The target was translation initiation factor IF-3 from Borrelia duttonii.

Target sequence: MINRNSGKDRDRSRSGDKELRINHRIKAREVRVIFNDGTQSVLPIEDAIKCARDVELDLVEISPNALPPVCKIIDYGKYKFHQEKRQKEQRKNQKIIKLKEVRMQPKIDTHDLDFKYKNILGFLKEGNKVKVTIRFRGRELAHTHLGYGILESILERVGDSNYVLESPAKMEGKTMFLIIAPKSRK

Starting minibinder sequence: GKEEEREQNIELIFILFEMSEIIDAAPPSEQEKLMKKLKAYLKKKYPLPRFQKLIDRFFKDLKKYLKSQ

Structure prediction before any mutation:
């Protein structure tokens, strides 16, 4: 019978997951096998692999640091598929909430401020957090504390009912910024 | 009211940054005189106490900046 490769050769383990050793990738001479009925046996590696093959599954090393290493007989392809699906769903849910940035110069007139304000409100209404950033250049850096007044004026115009202050205004390098989140309404 | 004061605040900050550019471009020997003149003008134009404090702080910081060059 032609040996089926039930283990995937593609190694895409990323966010904190390590690919488990399976079948002939297991380096121990003896392993403790946990069977589906809950019984355990310490077997030579060749015999353990045969047990998995007889039921068309994989011998998977779940505890490599045990003495002897602990293995289970499972469908590793199915296990990896479910792991990847779960990780993709977590990433999708995290991408629902984005951090948008609205940048401005400290020398901003009321007309330009109107456009910035409308953008901030729009992002908040979409359920996104907003980083409001003032960038200082050259001699403007001598007067960075004036940025707090600009940011305060913006927050007053946005209105307390539309935001929660998540990060208060602070300087970082040549920029002053704060972060606001949409306010949950009930 | 509150909306007019907010607009004056933004207007004043805009003017202060423009004046800093004008002062910095002036010859060093003229900068102190120009600062005093512009400060007096702005303090007359924006009489509210919060604006008086903002103007005083701005020119103090500008003087410090120009000395550090």
């Amino acid at each position: 019978m032609i040996n089926r490769n039930s283990g995937k050769d593609r190694d895409r383990s990323r966010s904190g997951d390590k690919e488990l050793r399976i079948n002939h990738r297991i380096k121990a001479r003896e392993v403790r096998v946990i069977f589906n009925d809950g019984t355990q046996s310490v077997l030579p590696i060749e015999d353990a692999i045969k047990c998995a093959r007889d039921v068309e599954l994989d011998l998977v090393e779940i505890s490599p640091n045990a003495l002897p290493p602990v293995c289970k007989i499972i469908d590793y392809g199915k296990y990896k598929f479910h792991q990847e699906k779960r990780q993709k769903e977590q990433r999708k849910n995290q991408k629902i909430i984005k951090l948008k940035e609205v940048r401005m110069q400290p020398k901003i007139d009321t007309h330009d401020l109107d456009f910035k304000y409308k953008n901030i409100l729009g992002f908040l209404k979409e359920g996104n957090k907003v980083k409001v950033t003032i960038r200082f250049r050259g001699r403007e850096l001598a007067h960075t504390h004036l940025g707090y007044g600009i940011l305060e004026s913006i927050l007053e115009r946005v209105g307390d009912s539309n935001y929660v202050l998540e990060s208060p205004a602070k300087m970082e390098g040549k920029t002053m910024f704060l972060i606001i989140a949409p306010k949950s309404r009930k | 009211g509150k909306e007019e004061e907010r607009e004056q605040n933004i207007e004043l900050i805009f003017i202060l940054f423009e004046m800093s550019e004008i002062i910095d471009a002036a010859p060093p020997s003229e900068q102190e005189k120009l600062m005093k003149k512009l400060k007096a003008y702005l303090k007359k134009k924006y009489p509210l106490p919060r604006f008086q404090k903002l103007i005083d702080r701005f020119f103090k910081d500008l003087k410090k900046y120009l000395k550090s060059q």

All structures and binding outcomes here were predicted from modelled complexes, and none was measured.

When Ser20Tyr, Arg57Ser and Phe58Lys were introduced into the starting binder, the first parent, predicted binding was weakened. On the binder's third helix, Phe58 had rested against target His143 and Leu146, and Arg57 against target His145, while Ser20 on the first helix had grazed target Arg139 and His143. The new design could not be placed reliably. A charged lysine probably suited the leucine surface poorly, although any of the three mutations could have contributed.

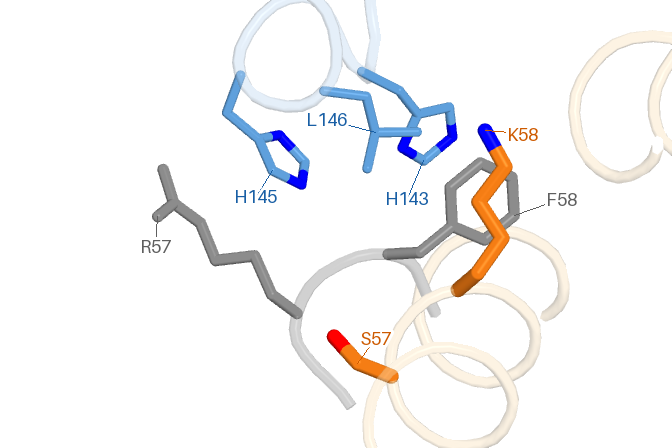
Phe58Lys and Arg57Ser near target His143, His145 and Leu146, with old side chains in gray, new ones in orange and target residues in blue. Dashes in these pictures mark polar contacts in a single prediction; the description keeps to bonds found in a majority of the models.

With Phe14Gln, Phe17Tyr and Leu54Phe in place, modelled binding was weaker than for the parent. Binder Phe17 had nestled among target Pro106, Lys107, Glu140, His143 and Leu146, with Phe14 also touching that lysine and Leu54 that leucine. No dependable pose emerged. Such a closely surrounded site may have lacked room for a tyrosine hydroxyl, but this design did not isolate that effect.

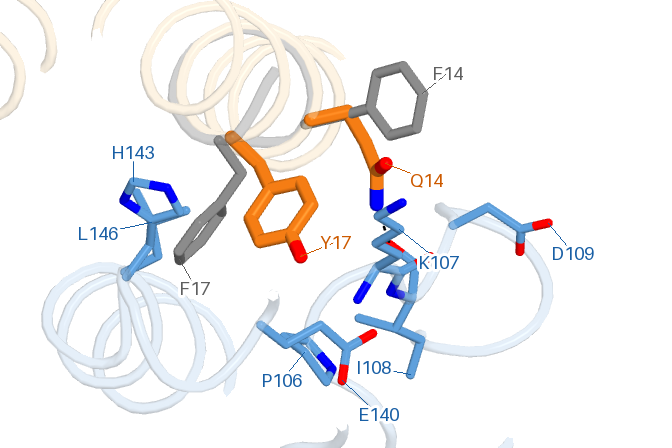
Phe17Tyr and Phe14Gln near target Pro106, Lys107, Glu140, His143 and Leu146, with the old binder overlaid on the new pose.

Relative to the parent, Asn9Leu, Phe14Asp and Glu18Gln made the predicted interaction neither stronger nor weaker. Binder position 9 traded hydrogen bonds to target Ser153 and the Gly149 backbone for simple packing on Gly149. Positions 14 and 18 largely let go of target Lys107, while binder Arg50 gained a salt bridge to target Glu152, perhaps offsetting the losses. The parent was kept.

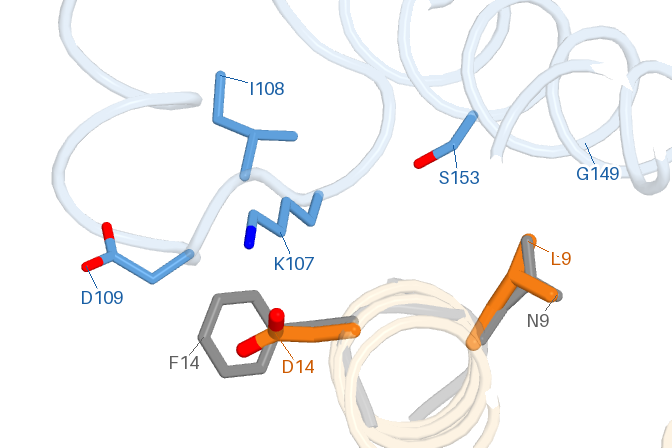
Asn9Leu and Phe14Asp with target Lys107, Ile108, Asp109, Gly149 and Ser153.

Judged against the parent, Leu16Ile, Glu18Tyr and Asp24Gln conferred essentially no change in computed binding. Binder Ile16 sat more firmly on target Leu146, and Tyr18 stayed against target Lys107. Gln24 gave up the salt bridge to target Arg139 but hydrogen-bonded to its backbone. These exchanges apparently balanced, and none was carried forward.

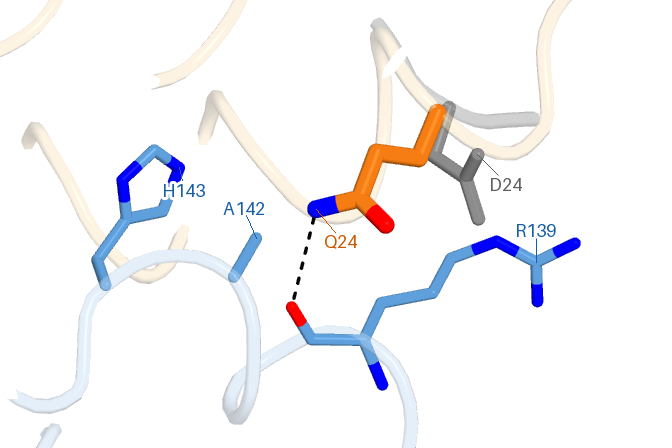
Asp24Gln beside target Arg139, Ala142 and His143, with the old binder overlaid on the new pose.

Once Asn9Arg and Lys64Glu were made, the binder was predicted to grip the target more tightly than the parent did. Arg9 kept a hydrogen bond to target Ser153, lay against Gly149 and formed salt bridges with target Glu152 and Glu156. Binder position 64 made no lasting contact before or after, so the long, positive arginine reaching an acidic patch was the likelier cause, though it was not tested alone. This design became the parent.

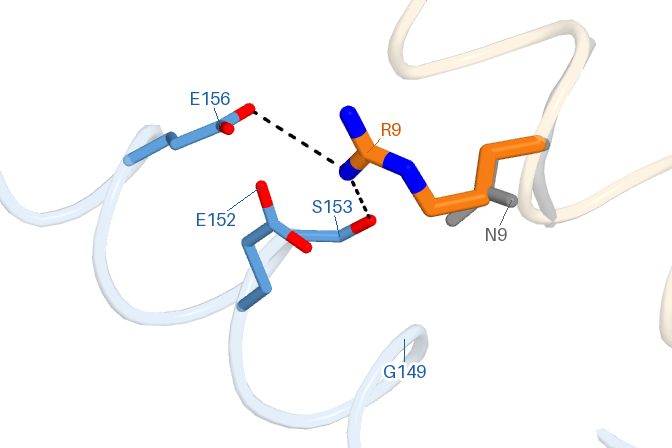
Asn9Arg with target Gly149, Glu152, Ser153 and Glu156.

Our model suggested that Ser20Pro, Leu34Val and Arg57Gln hindered recognition of the target. Binder Pro20, like the serine, only brushed target Arg139 and His143, position 34 stayed out of contact, and Gln57 eased away from target His145. Proline lacks the backbone hydrogen that a helix relies on, so it may have distorted the first helix. Consistent with that, binder Ile13 lost target Leu146, and Phe14 lost target Ile108 and Asp109.

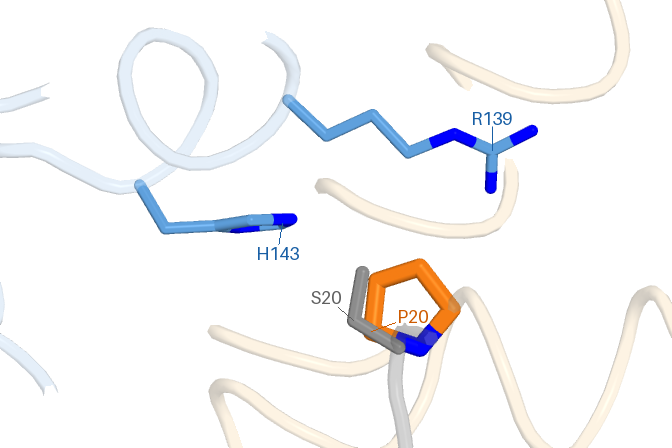
Ser20Pro beside target Arg139 and His143.

When Ile13Tyr, Arg50His and Phe58Thr were introduced into the parent, predicted binding was greatly weakened. Binder Ile13 had fitted against target Leu146, Gly149 and Ile150, Arg50 had paired with target Glu152, and Phe58 had covered target His143 and Leu146. The new arrangement was uncertain, but crowding at position 13, lost charge at 50 and a smaller nonpolar surface at 58 were all plausible costs.

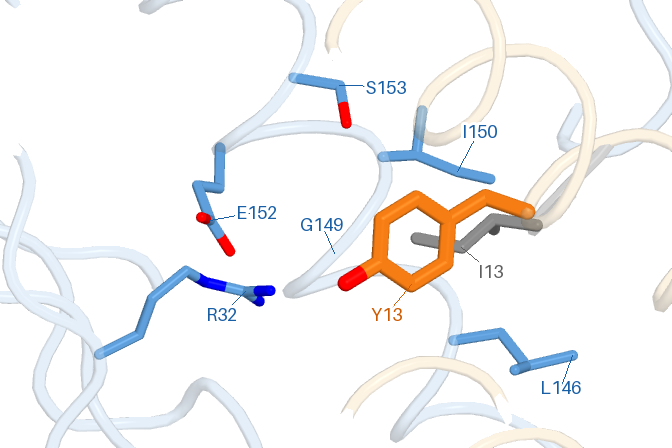
Ile13Tyr with target residues including Leu146, Gly149 and Ile150, with the old binder overlaid on the new pose.

With Phe17Leu alone in place, computed binding was weaker than for the parent. The leucine still reached target Pro106, Lys107, His143 and Leu146, but no longer Glu140. New polar contacts from binder Arg6 and Arg57 did not compensate. Being hydrophobic was apparently not enough here, and the broad phenyl ring probably filled the site better.

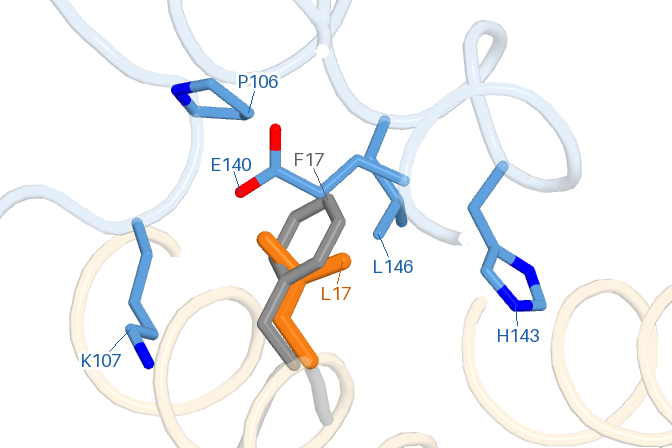
Phe17Leu among target Pro106, Lys107, Glu140, His143 and Leu146.

Relative to the parent, Leu16Ala, Glu18Asp and Arg57Gln made the modelled interaction stronger. The shorter Asp18 kept the salt bridge to target Lys107, Gln57 stayed on target His145, and Ala16 mostly withdrew from target Leu146. Binder Glu21 also lost its bridge to that lysine, and Phe58 its contact with that leucine, so the contacts did not explain the gain. All three mutations passed into the new parent, and the result suggested that Arg57Gln had not been the main problem in the proline design.

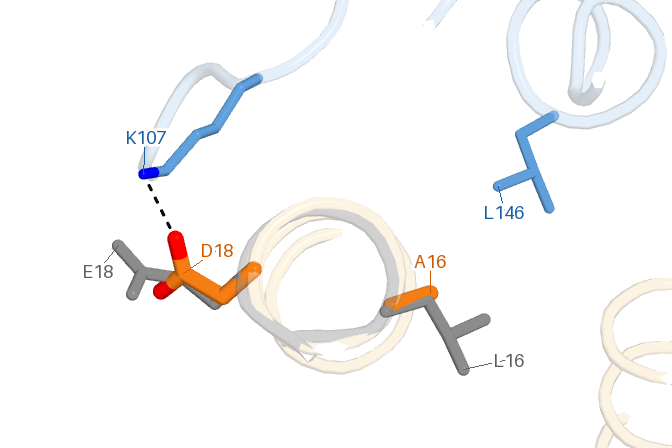
Glu18Asp and Leu16Ala with target Lys107 and Leu146.

Judged against this parent, Ser20Glu conferred sharply diminished predicted binding. The binder's small serine had been tucked against target His143 and hydrogen-bonded to it, whereas the glutamate design had no trustworthy placement. A longer, charged side chain probably could not be accommodated there, even with the positive target Arg139 nearby.

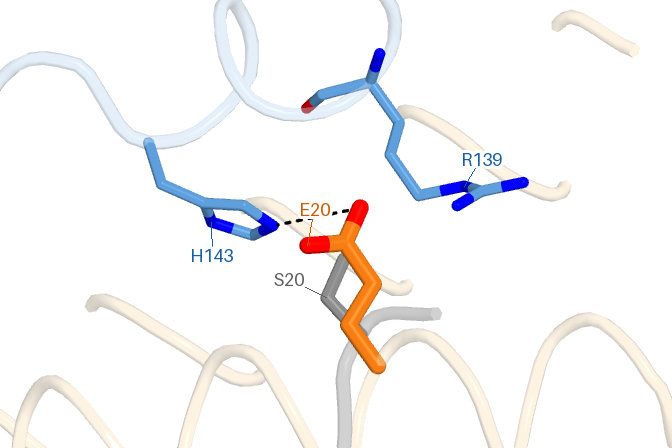
Ser20Glu beside target Arg139 and His143.

Once Ile13Arg and Phe14Glu were made, the binder was expected to grip far more loosely than the parent did. Ile13 had occupied the nonpolar patch at target Leu146, Gly149 and Ile150, and Phe14 had lain along the target loop from Lys107 to Asp109. The model found no convincing complex. Burying a charge costs it its surrounding water, which made Arg13 a particular suspect, since an acid at position 14 had been tolerated earlier.

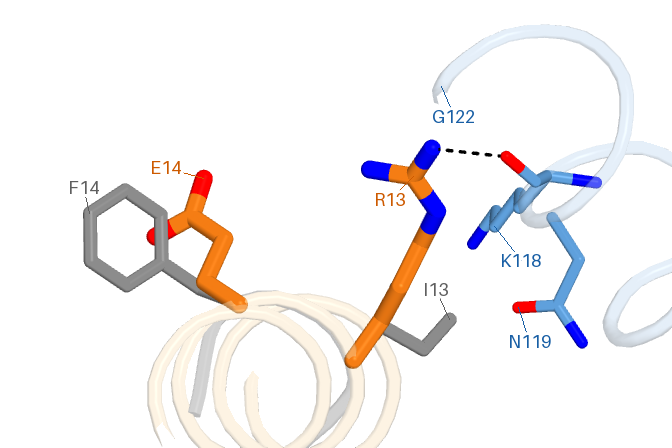
Ile13Arg and Phe14Glu with target Lys118, Asn119 and Gly122, with the old binder overlaid on the new pose.

Our model suggested that Ile10Leu and Ile13Ser severely hindered recognition of the target. Binder Ile10 had spanned target Thr110, Leu113, Ile150 and Ser153, forming a hydrophobic ridge with Ile13 one helical turn away. The new contacts could not be read with confidence. Serine likely left the patch underfilled, and leucine's different branching may have added to the mismatch.

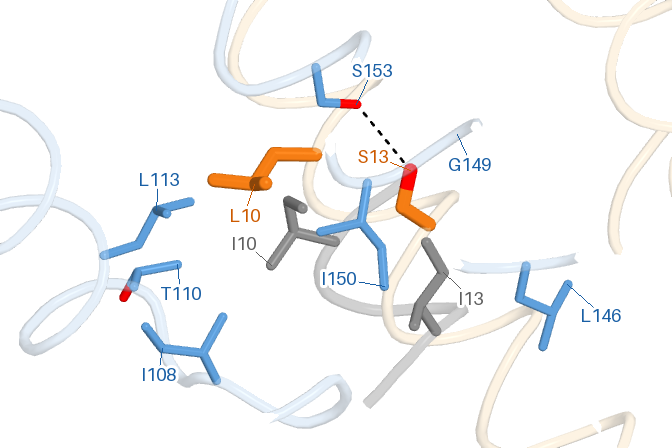
Ile10Leu and Ile13Ser with target Thr110, Leu113, Leu146, Gly149, Ile150 and Ser153.

When Arg9Tyr, Phe14Asn and Glu21Asp were introduced into the parent, computed binding was weakened. Tyr9 and Asn14 hydrogen-bonded to the target backbone at Leu146 and Ile108 respectively, and Asp21 formed a salt bridge with target Arg139. However, the links from Arg9 to target Ser153 and Glu156 disappeared, as did Phe14's packing, and binder Ile10 left target Thr110, Ile150 and Ser153. The new polar contacts seemed worth less than what they displaced.

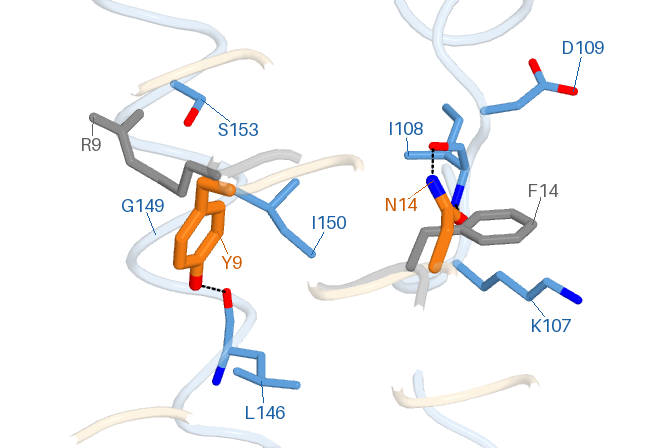
Arg9Tyr and Phe14Asn with target Lys107, Ile108, Leu146, Gly149, Ile150 and Ser153.

With Ile10Thr, Ile13Asn and Phe58His in place, predicted binding was much weaker than for the parent. Both binder isoleucines beside target Ile150 became polar, as did the ring that had met target His143. No reliable pose remained, plausibly because too little nonpolar surface was left to bury.

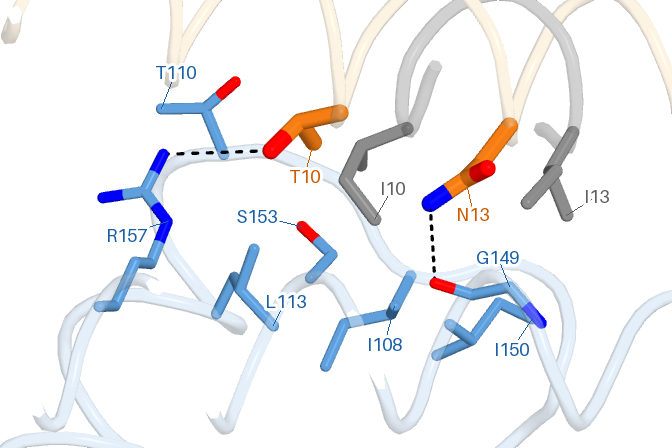
Ile10Thr and Ile13Asn with target Thr110, Leu113, Gly149, Ile150 and Ser153.

Relative to the parent, Leu54Met made the predicted interaction stronger. Binder Leu54 had pressed against target Leu146, yet the methionine only skimmed it, so the contacts offered no explanation. Its flexible, unbranched side chain might have let the binder's helices settle more comfortably. This design became the parent.

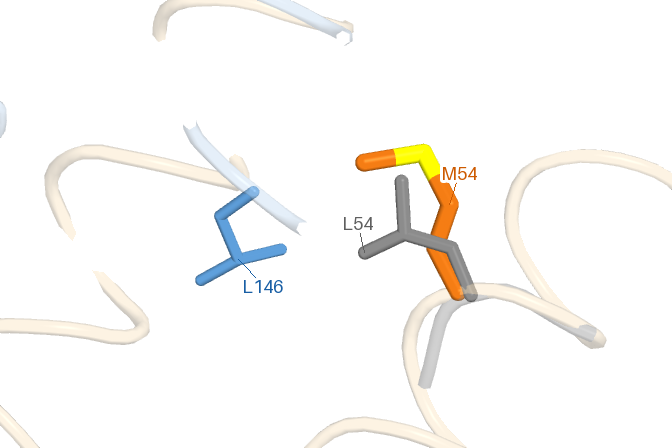
Leu54Met beside target Leu146.

Judged against that parent, Arg6Thr, Ile10His and Phe58Leu conferred greatly diminished binding in the model. Binder Arg6 had lain against target Ser153 and Arg157 and paired with Glu156, Ile10 had sat among target Thr110, Leu113 and Ile150, and Phe58 had touched target His143. The new pose was doubtful. A polar ring in the isoleucine's place was a likely liability, but could not be separated from the other mutations.

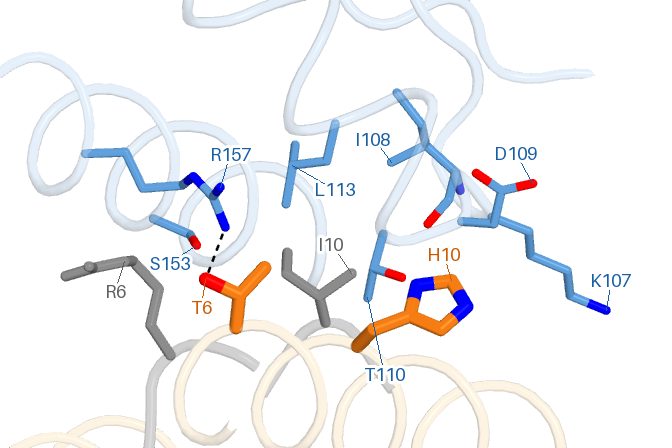
Ile10His and Arg6Thr with target Asp109, Thr110, Leu113, Ser153 and Arg157.

Once Asp61His was made, the binder was predicted to hold the target far more loosely than the parent did. Asp61, on the third helix, had hydrogen-bonded to target His145, and after the mutation the binder could not be positioned with confidence. A compact carboxylate was presumably a much better partner for that histidine than a second, bulkier ring.

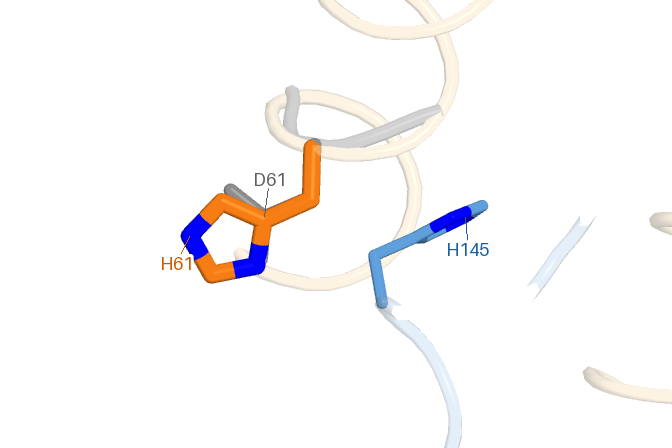
Asp61His beside target His145, with the old binder overlaid on the new pose.

The best design overall carried Asn9Arg, Leu16Ala, Glu18Asp, Leu54Met, Arg57Gln and Lys64Glu. Its predicted binding was far better than the starting binder's, although confidence in its modelled interface was only moderate.

Final sequence: GKEEEREQRIELIFIAFDMSEIIDAAPPSEQEKLMKKLKAYLKKKYPLPRFQKMIDQFFKDLKEYLKSQ

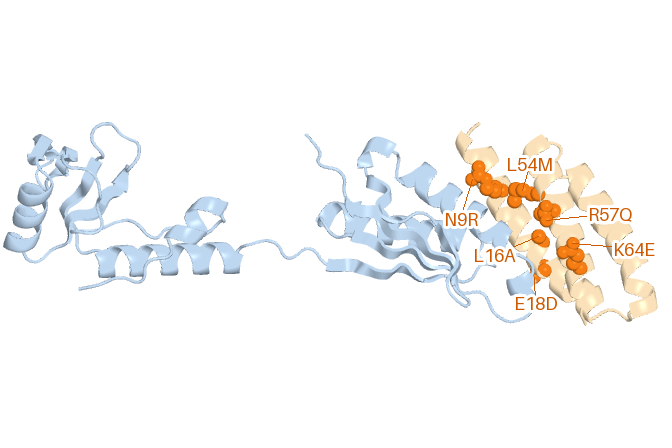
The whole final complex, with the target in pale blue, the binder in pale orange and side chains that differ from the start as orange spheres.

The predictions favored a hydrophobic stripe along the binder's first helix: isoleucines at 10 and 13 against the target surface formed by Leu113, Leu146, Gly149 and Ile150, and phenylalanine rather than leucine at 17 between target Pro106 and His143. Binder Phe14 covered the neighboring target loop but appeared more replaceable. Around this core, they favored complementary charges, with binder Arg9 and Arg6 facing target Glu156, Asp18 facing target Lys107 and Asp24 facing target Arg139, though that last bridge seemed negotiable.

At the target's two histidines, the favored binder offered a small serine at 20 and phenylalanine at 58 to His143, and aspartate at 61 to His145. Methionine was preferred to leucine at binder position 54, for unclear reasons. Single mutations argued directly against leucine at 17, glutamate at 20 and histidine at 61. Combined mutations argued less directly against polar, charged or oversized residues at 10 and 13, against replacing Phe58, against proline within the first helix, and against gaining hydrogen bonds at the expense of core packing.